Q: The target is an AAA domain-containing protein from Segatella copri, possibly just one domain of it, with this sequence: MFNRIIIQELKQWRAKKDRKPLIMLGARQVGKTSVLQKFGEEYFEHCAYFSLNEEEGVCDIFRKTKNPLQIIEQLSYLTSEPILPQKTLLILDEIQDCPEAISAMKYFCEKTPEYVVACAGSLLGLAFGHQGFSFFLIIFNEKKDIWVKRGEEWVKR

The binder is a nanobody, starting from: QVQLQESGGGLVQAGGSLRLSCAASGSISSIFLAGWYRQAPGKQRELVAVILLGVTEYADSVKGRFTISRDNAKNTVYLQMDSLRPEDTAVYYCNARFDGFSTRGYWGQGTQVTVSS

Predicted starting complex, target first:
């Protein structure tokens, strides 16, 4: 039920015309990474996964440039998965460990919206965030309560 | 302008409890994201607990002993601190955001917590 509800929200997010970059925020150990990977495997031709807390070279790419096409090119060297517009789900995990990647998401939204980017992270890391940029947010706790923003309201699913 | 006022600090013996409060005034919105931070002398400020809507997370050093909560009607965030240890001694600060990631966070001025052995 929890995974089904999250998959339903991810499908709706993917279909939005003005899709914002997604961030899944939640308590540790509730399976946000595995749900994103399952979504990528089931609904995309390719799924490219990067962990920003384990792969220092990945965050360095975001430190060097905010240009989405340059970022995609450099990430492509680090994976065997093709990173293609609309066909690849690009997953950036532990996003809180790379504030530069958080900052880059607005440029993906504005300049290359055809690339589908989903992020996952913890609330502890995002307490340092102060960026003036909106994300599509899915938030859940250890009890698997799910919150999604619809318009200006938060809806518990 | 938004102002955050911490209260509830003080001196307590190890094993004791304190409840910190962070009351917000001057905001037209409810608290969206709030956190408690602490800074011991000579150390960097560290995040202790955070709450976003109904979701909470804790630093490993306090998990199971501290509980963050909020009361939206009072625009107030709480930190219940149980089983206090001398290493919990610090100035405790709250930080709050009122309308999502698109606004800056606000800091309180801090409240001292001292845990004696």
């Amino acid at each position: 039920m929890f995974n089904r509800i999250i998959i339903q929200e991810l499908k709706q997010w993917r279909a939005k015309k003005d899709r914002k970059p997604l961030i899944m925020l939640g308590a540790r150990q509730v399976g946000k990474t595995s749900v994103l990977q399952k979504f990528g495997e089931e609904y995309f031709e390719h799924c490219a996964y990067f962990s920003l807390n384990e792969e220092e070279g990945v965050c360095d790419i975001f430190r060097k440039t905010k240009n989405p096409l340059q970022i995609i090119e450099q990430l492509s060297y680090l994976t065997s998965e093709p990173i293609l517009p609309q066909k690849t789900l690009l997953i950036l995990d532990e996003i809180q460990d790379c504030p530069e990647a958080i900052s880059a998401m607005k440029y993906f939204c504005e300049k290359t919206p055809e690339y589908v980017v989903a992020c996952a992270g913890s609330l502890l890391g995002l307490a340092f965030g102060h960026q003036g940029f909106s994300f599509f947010l899915i938030i859940f706790n250890e009890k698997k309560d799910i919150w999604v923003k619809r318009g200006e309201e938060w809806v518990k699913r | 302008q938004v102002q955050l006022q911490e209260s509830g600090g003080g001196l307590v013996q190890a094993g004791g409890s304190l409840r910190l409060s962070c009351a917000a005034s001057g905001s037209i919105s409810s608290i969206f994201l709030a956190g408690w931070y602490r800074q011991a002398p000579g150390k960097q400020r560290e995040l202790v607990a955070v709450i976003l809507l109904g979701v909470t997370e804790y630093a490993d050093s306090v998990k199971g002993r501290f509980t963050i909560s909020r009361d939206n009607a009072k625009n107030t965030v709480y930190l219940q601190m149980d089983s206090l240890r001398p290493e919990d001694t610090a100035v405790y600060y709250c930080n709050a955001r009122f309308d999502g990631f698109s606004t800056r966070g606000y800091w309180g001025q801090g409240t001292q917590v001292t845990v004696s052995s």

What is the target site like?

A: It combines helical L123 and L124, a loop carrying A127 and F128, and strands bearing hydrophobic L137, I139, W147 and W154 alongside polar N141, D145 and K156. Both chains are numbered sequentially, with no antibody scheme. All structures and binding outcomes here are computed predictions rather than laboratory measurements.

Q: Does V50->F, in the binder's CDR2, weaken or strengthen its grip?

A: It is predicted to weaken it. Neither the start nor this variant has a reliable pose on the target, so no contacts explain why the larger ring fares worse. V50 stays.

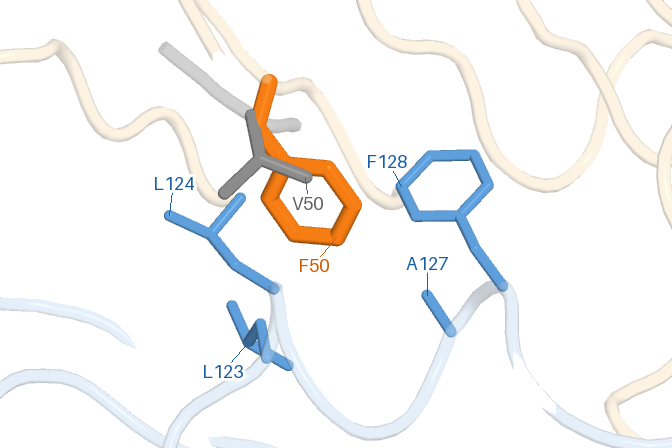
V50->F is shown with target L123, L124 and F128, the old side chain in gray, the new in orange and target residues in blue. Throughout, dashed lines are the polar contacts of just the one model drawn; the description keeps to bonds found in a majority of the models.

Q: Is E57->H + S102->Q harmful or helpful to the complex?

A: Harmful, by prediction. The pair removes a negative charge from CDR2 and lengthens a polar side chain in CDR3. The binder's placement remains uncertain, and neither substitution can be blamed separately.

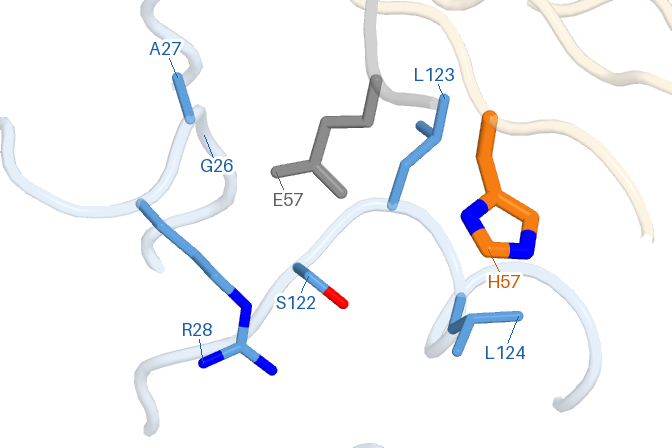
E57->H is shown with target A27, R28, L123 and L124.

Q: Tell me if L53->F + E57->Q compromises binding.

A: No, predicted binding is about the same. An aromatic ring and a neutral amide in CDR2 still leave the binder without a well-defined pose. The start remains the best design so far.

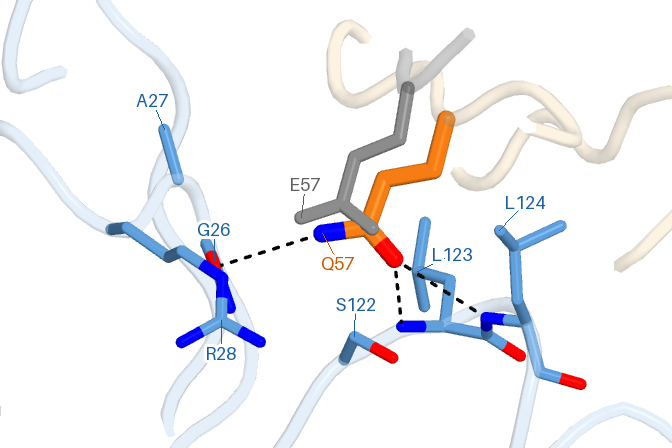
E57->Q is shown with target A27, R28, L123 and L124.

Q: Does G54->D weaken or strengthen the grip?

A: It strengthens the predicted grip, and the binder now takes a definite pose. In CDR2, D54 hydrogen-bonds to target N141 and W147 and rests against both. Glycine has no side chain to accept such bonds, so the carboxylate plausibly anchors the loop, despite the like charge of target D145 nearby. D54 is carried forward.

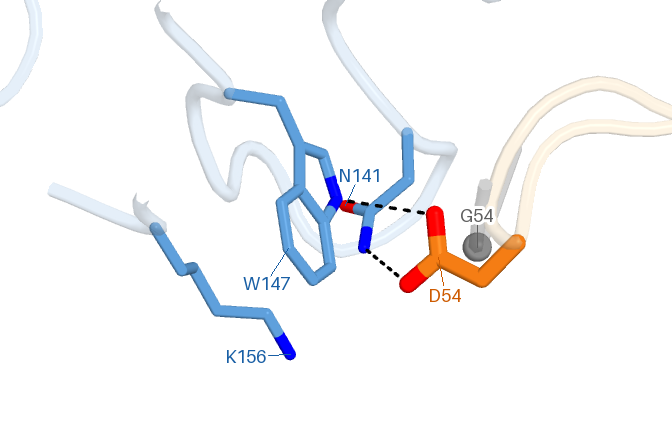
G54->D is shown with target N141, W147 and K156.

Q: Is D54->N then harmful or helpful?

A: Harmful in the prediction. The pose becomes uncertain, so the bonds to target N141 and W147 can no longer be assigned. Asparagine is similar in size but neutral, which suggests that the charge or the second acceptor oxygen matters. D54 stays.

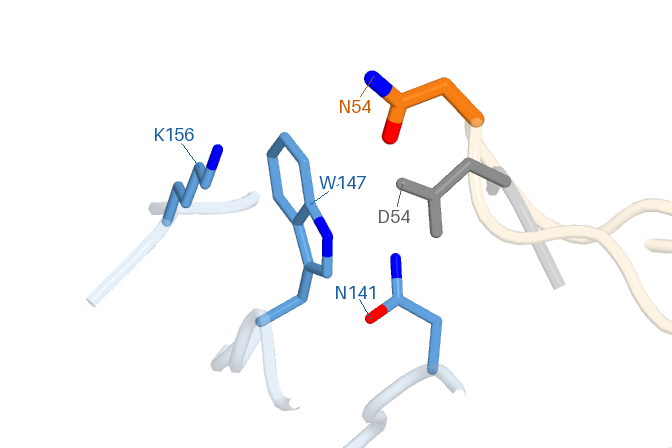
D54->N is shown with target N141, W147 and K156.

Q: Tell me if F32->Y + L33->V, in CDR1, compromises binding.

A: Yes, modelled binding is weaker. Binder Y32 lies against target W154 as F32 does, and binder V33 sits against target A127, which L33 only grazes. These contacts don't explain the decline, and both substitutions are dropped.

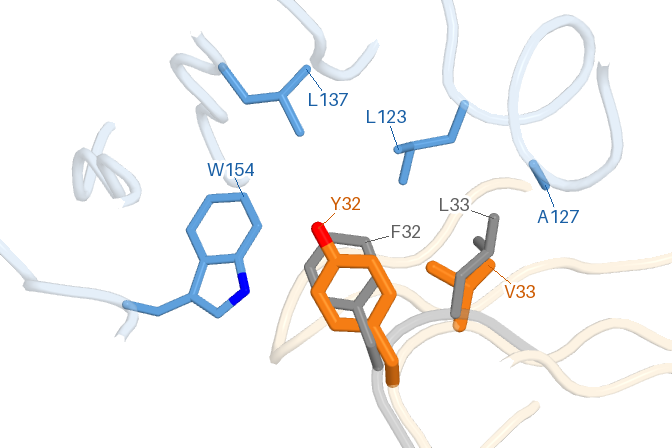
F32->Y + L33->V is shown with target A127 and W154.

Q: Does L52->F loosen or tighten the hold?

A: It is predicted to loosen it. In CDR2, L52 nestles against target L123 and I139, whereas with phenylalanine the binder has no dependable placement. The larger, stiffer side chain may fit poorly in the loop as it stands, and L52 is retained.

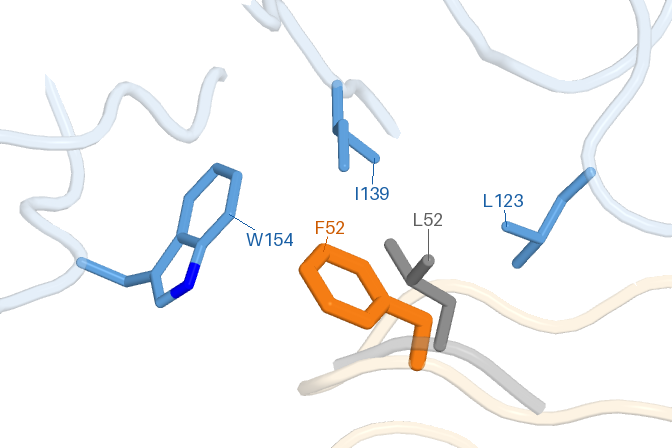
L52->F is shown with target L123, I139 and W154.

Q: Is R97->K + F101->Q, in CDR3, harmful or helpful?

A: Neither; the prediction is roughly neutral. Binder R97 hydrogen-bonds to the backbone of target G129, while K97 only brushes target L126, A127 and H130. Binder F101 lies against target L25, L126 and L137, while Q101 finds no lasting partner.

The pose also shifts. Binder F32, L33 and L52 gain contacts with target K149, L126 and W154, respectively, as binder D54 loses target W147 and binder E57 stops packing against target L124. Gains may offset losses. The best design so far still carries only G54->D.

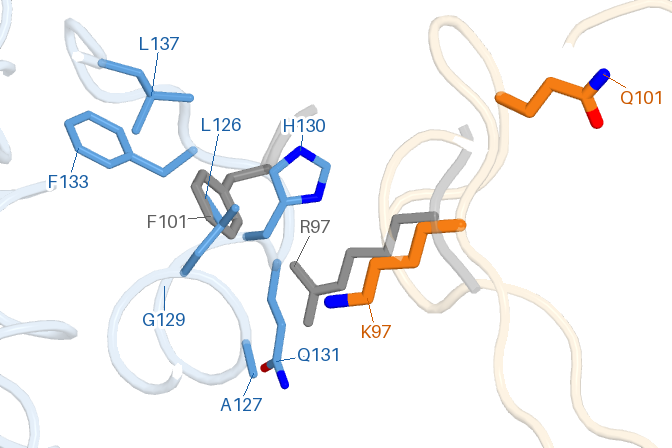
R97->K + F101->Q is shown with target L126, G129, H130 and L137.

Q: Tell me if E57->D compromises binding.

A: It doesn't; predicted binding strengthens. Both acids hydrogen-bond to the backbone of target L123 and L124 and lie against those residues. D57 trades contact with target S122 for A27, and binder V55 gains target F140. The shorter side chain may make the same bonds with less flexibility to give up. E57->D joins G54->D in the best design so far.

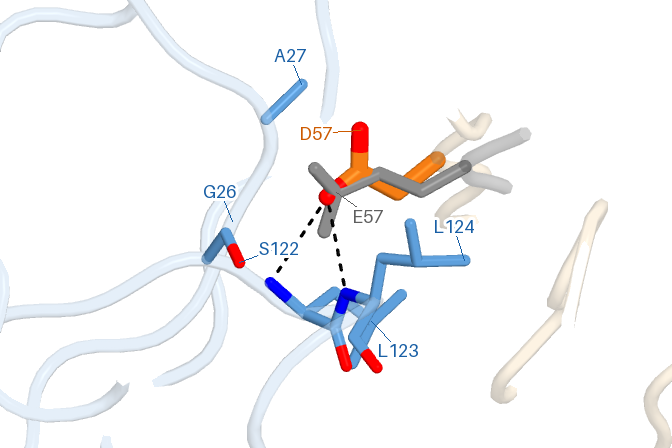
E57->D is shown with target A27, S122, L123 and L124.

Q: With D57 present, does L52->F weaken or strengthen the grip?

A: It greatly weakens the predicted grip. Binder F52 keeps leucine's contacts with target L123 and I139 and adds W154. Meanwhile binder D54 comes near the like charge of target D145, and binder D57 loses target A27. The ring may be nudging the loop out of its preferred position, so an added hydrophobic contact need not be a net gain. L52 stays.

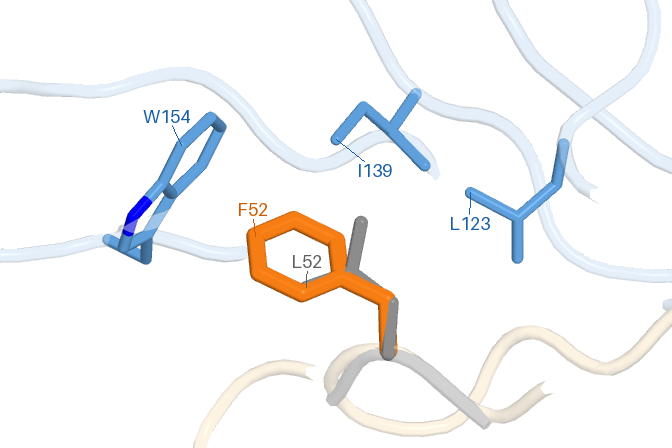
L52->F is shown with target L123, I139 and W154.

Q: Is L53->Q harmful or helpful to the complex?

A: Harmful, as modelled. Binder L53 touches both target W147 and W154, but the more polar Q53 keeps only W147. Binder D54 also loses the salt bridge it makes to target K156 in the best design so far and approaches target D145, while binder D57 loses target A27. Less tryptophan packing and the lost charge pair could account for the drop. This design is set aside.

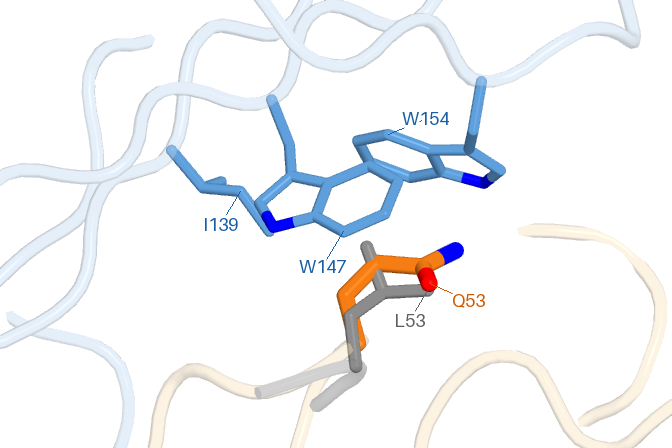
L53->Q is shown with target I139, W147 and W154.

Q: Tell me if L53->V compromises binding.

A: Yes, predicted binding falls sharply. Binder V53 still meets both target tryptophans, yet D54 again loses target K156 and nears D145, and D57 loses target A27. Valine is shorter and branches next to the backbone, which may disturb the neighboring anchor. Hydrophobicity alone seems insufficient here, and L53 stays.

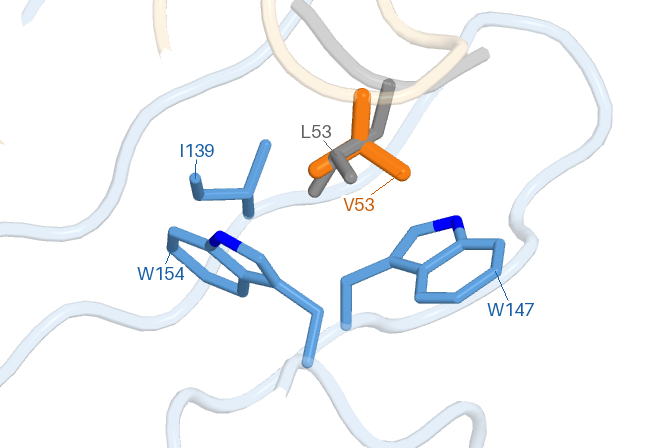
L53->V is shown with target I139, W147 and W154.

Q: Does R97->A weaken or strengthen the grip?

A: It weakens the computed grip. Arginine and alanine each make only glancing contact with target F128 here, and elsewhere binder D57 loses target A27. That offers little explanation, and R97 is kept.

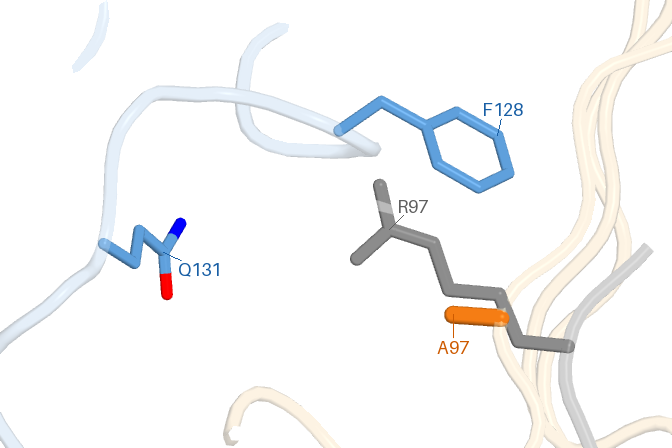
R97->A is shown with target F128 and Q131.

Q: Is L52->F + L53->Q harmful or helpful?

A: Helpful, by a large predicted margin. Where binder L52 touches target L123 and I139, F52 now lies against I139, W147 and W154. Binder Q53 keeps target W147 and gives up leucine's contact with W154.

Each substitution alone hurts this same design, so the benefit belongs to the pair. Glutamine may leave room for the ring to settle against both tryptophans, while the ring makes up for the packing that glutamine surrenders. Both are carried forward.

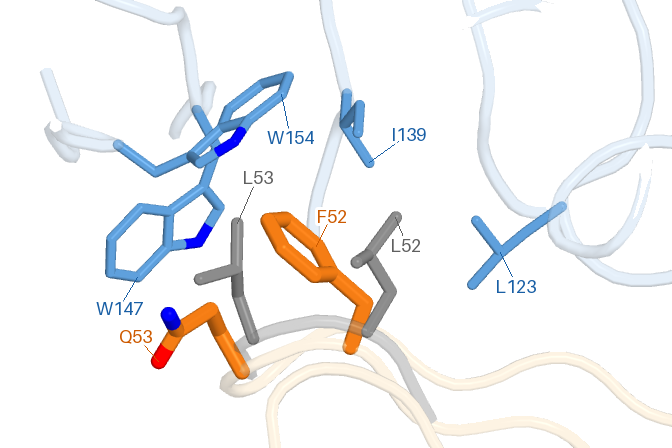
L52->F + L53->Q is shown with target L123, I139, W147 and W154.

Q: Tell me if L33->E + V50->T compromises binding.

A: Yes, severely in the prediction. Binder L33 covers target A127 and F128, and binder V50 covers target L123, L124 and F128; the variant has no trustworthy pose. Burying a charge and a hydroxyl against this oily patch is probably costly, though their effects can't be separated. Neither is kept.

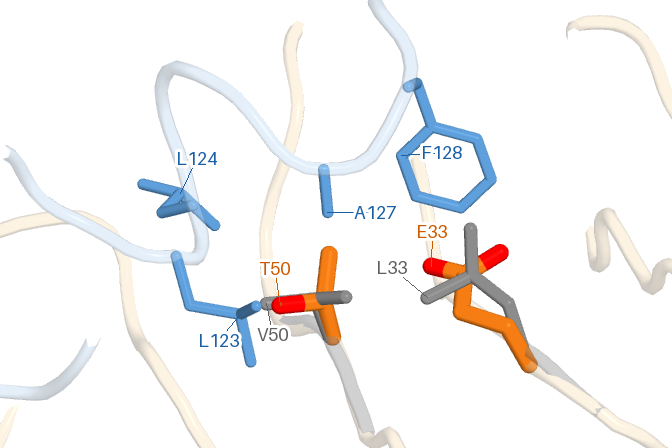
L33->E + V50->T is shown with target L123, L124, A127 and F128, with the variant laid onto the earlier design's pose.

Q: Does F101->I weaken or strengthen the grip?

A: It weakens the predicted grip considerably. Binder F101 spans target A127, L137, I139 and W154, whereas I101 makes no consistent contact. Binder Y37 picks up target F128, and binder D57 stops packing against target L123. Isoleucine probably lacks the reach and flat face that this pose uses, so F101 stays.

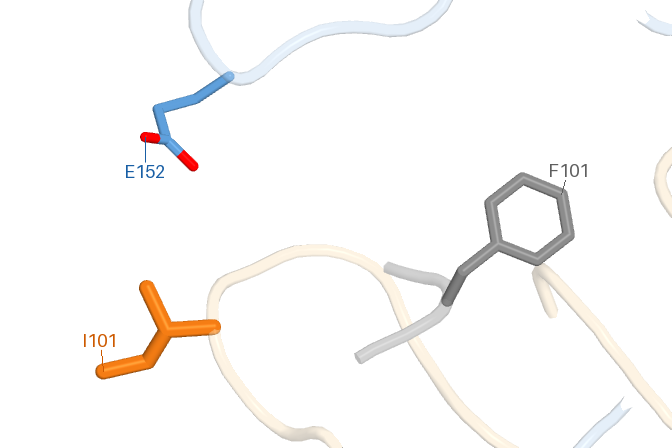
F101->I is shown with target E152, with the old binder laid onto the new pose.

Q: Which design is best overall?

A: The one carrying L52->F + L53->Q + G54->D + E57->D, all in CDR2. It is predicted to bind far better than the start, with a confidently modelled interface. Its sequence is: QVQLQESGGGLVQAGGSLRLSCAASGSISSIFLAGWYRQAPGKQRELVAVIFQDVTDYADSVKGRFTISRDNAKNTVYLQMDSLRPEDTAVYYCNARFDGFSTRGYWGQGTQVTVSS

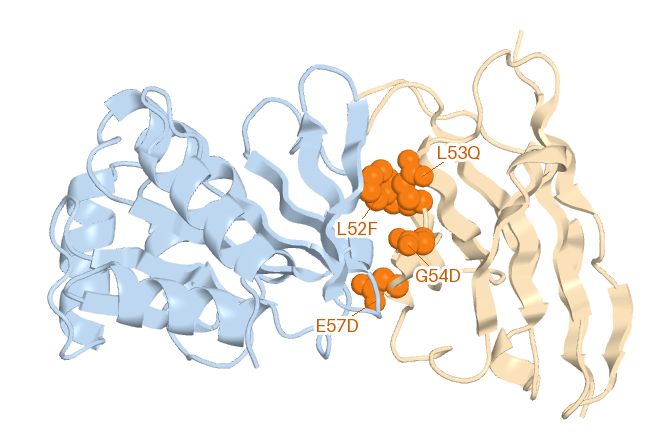
The whole final complex is shown with the target in pale blue, the binder in pale orange and side chains that differ from the start as orange spheres.

Q: What does this target want from a binder?

A: The predictions favor hydrophobic packing held in place by short acidic side chains. Binder D54 hydrogen-bonds to target N141 and W147 and pairs with K156, while binder D57 engages the backbone of target L123 and L124.

They favor aromatic rings around target W154, supplied by binder F32, F52 and F101, with F52 helping only alongside Q53. Binder L33, V50 and framework L47 give aliphatic cover to the patch around target L124 and F128, and binder V55 lies between target L123 and I139. Binder N95 and R97 also meet target F128, with R97 bonding to its backbone.

They disfavor glycine or asparagine at binder position 54, valine at 53, alanine at 97, and making 33 and 50 polar together. Losing the ring at 101 is risky too, being tolerated only alongside K97 in an earlier, shifted pose. Neighboring positions are best judged together, since substitutions that lower predicted binding separately can raise it as a pair.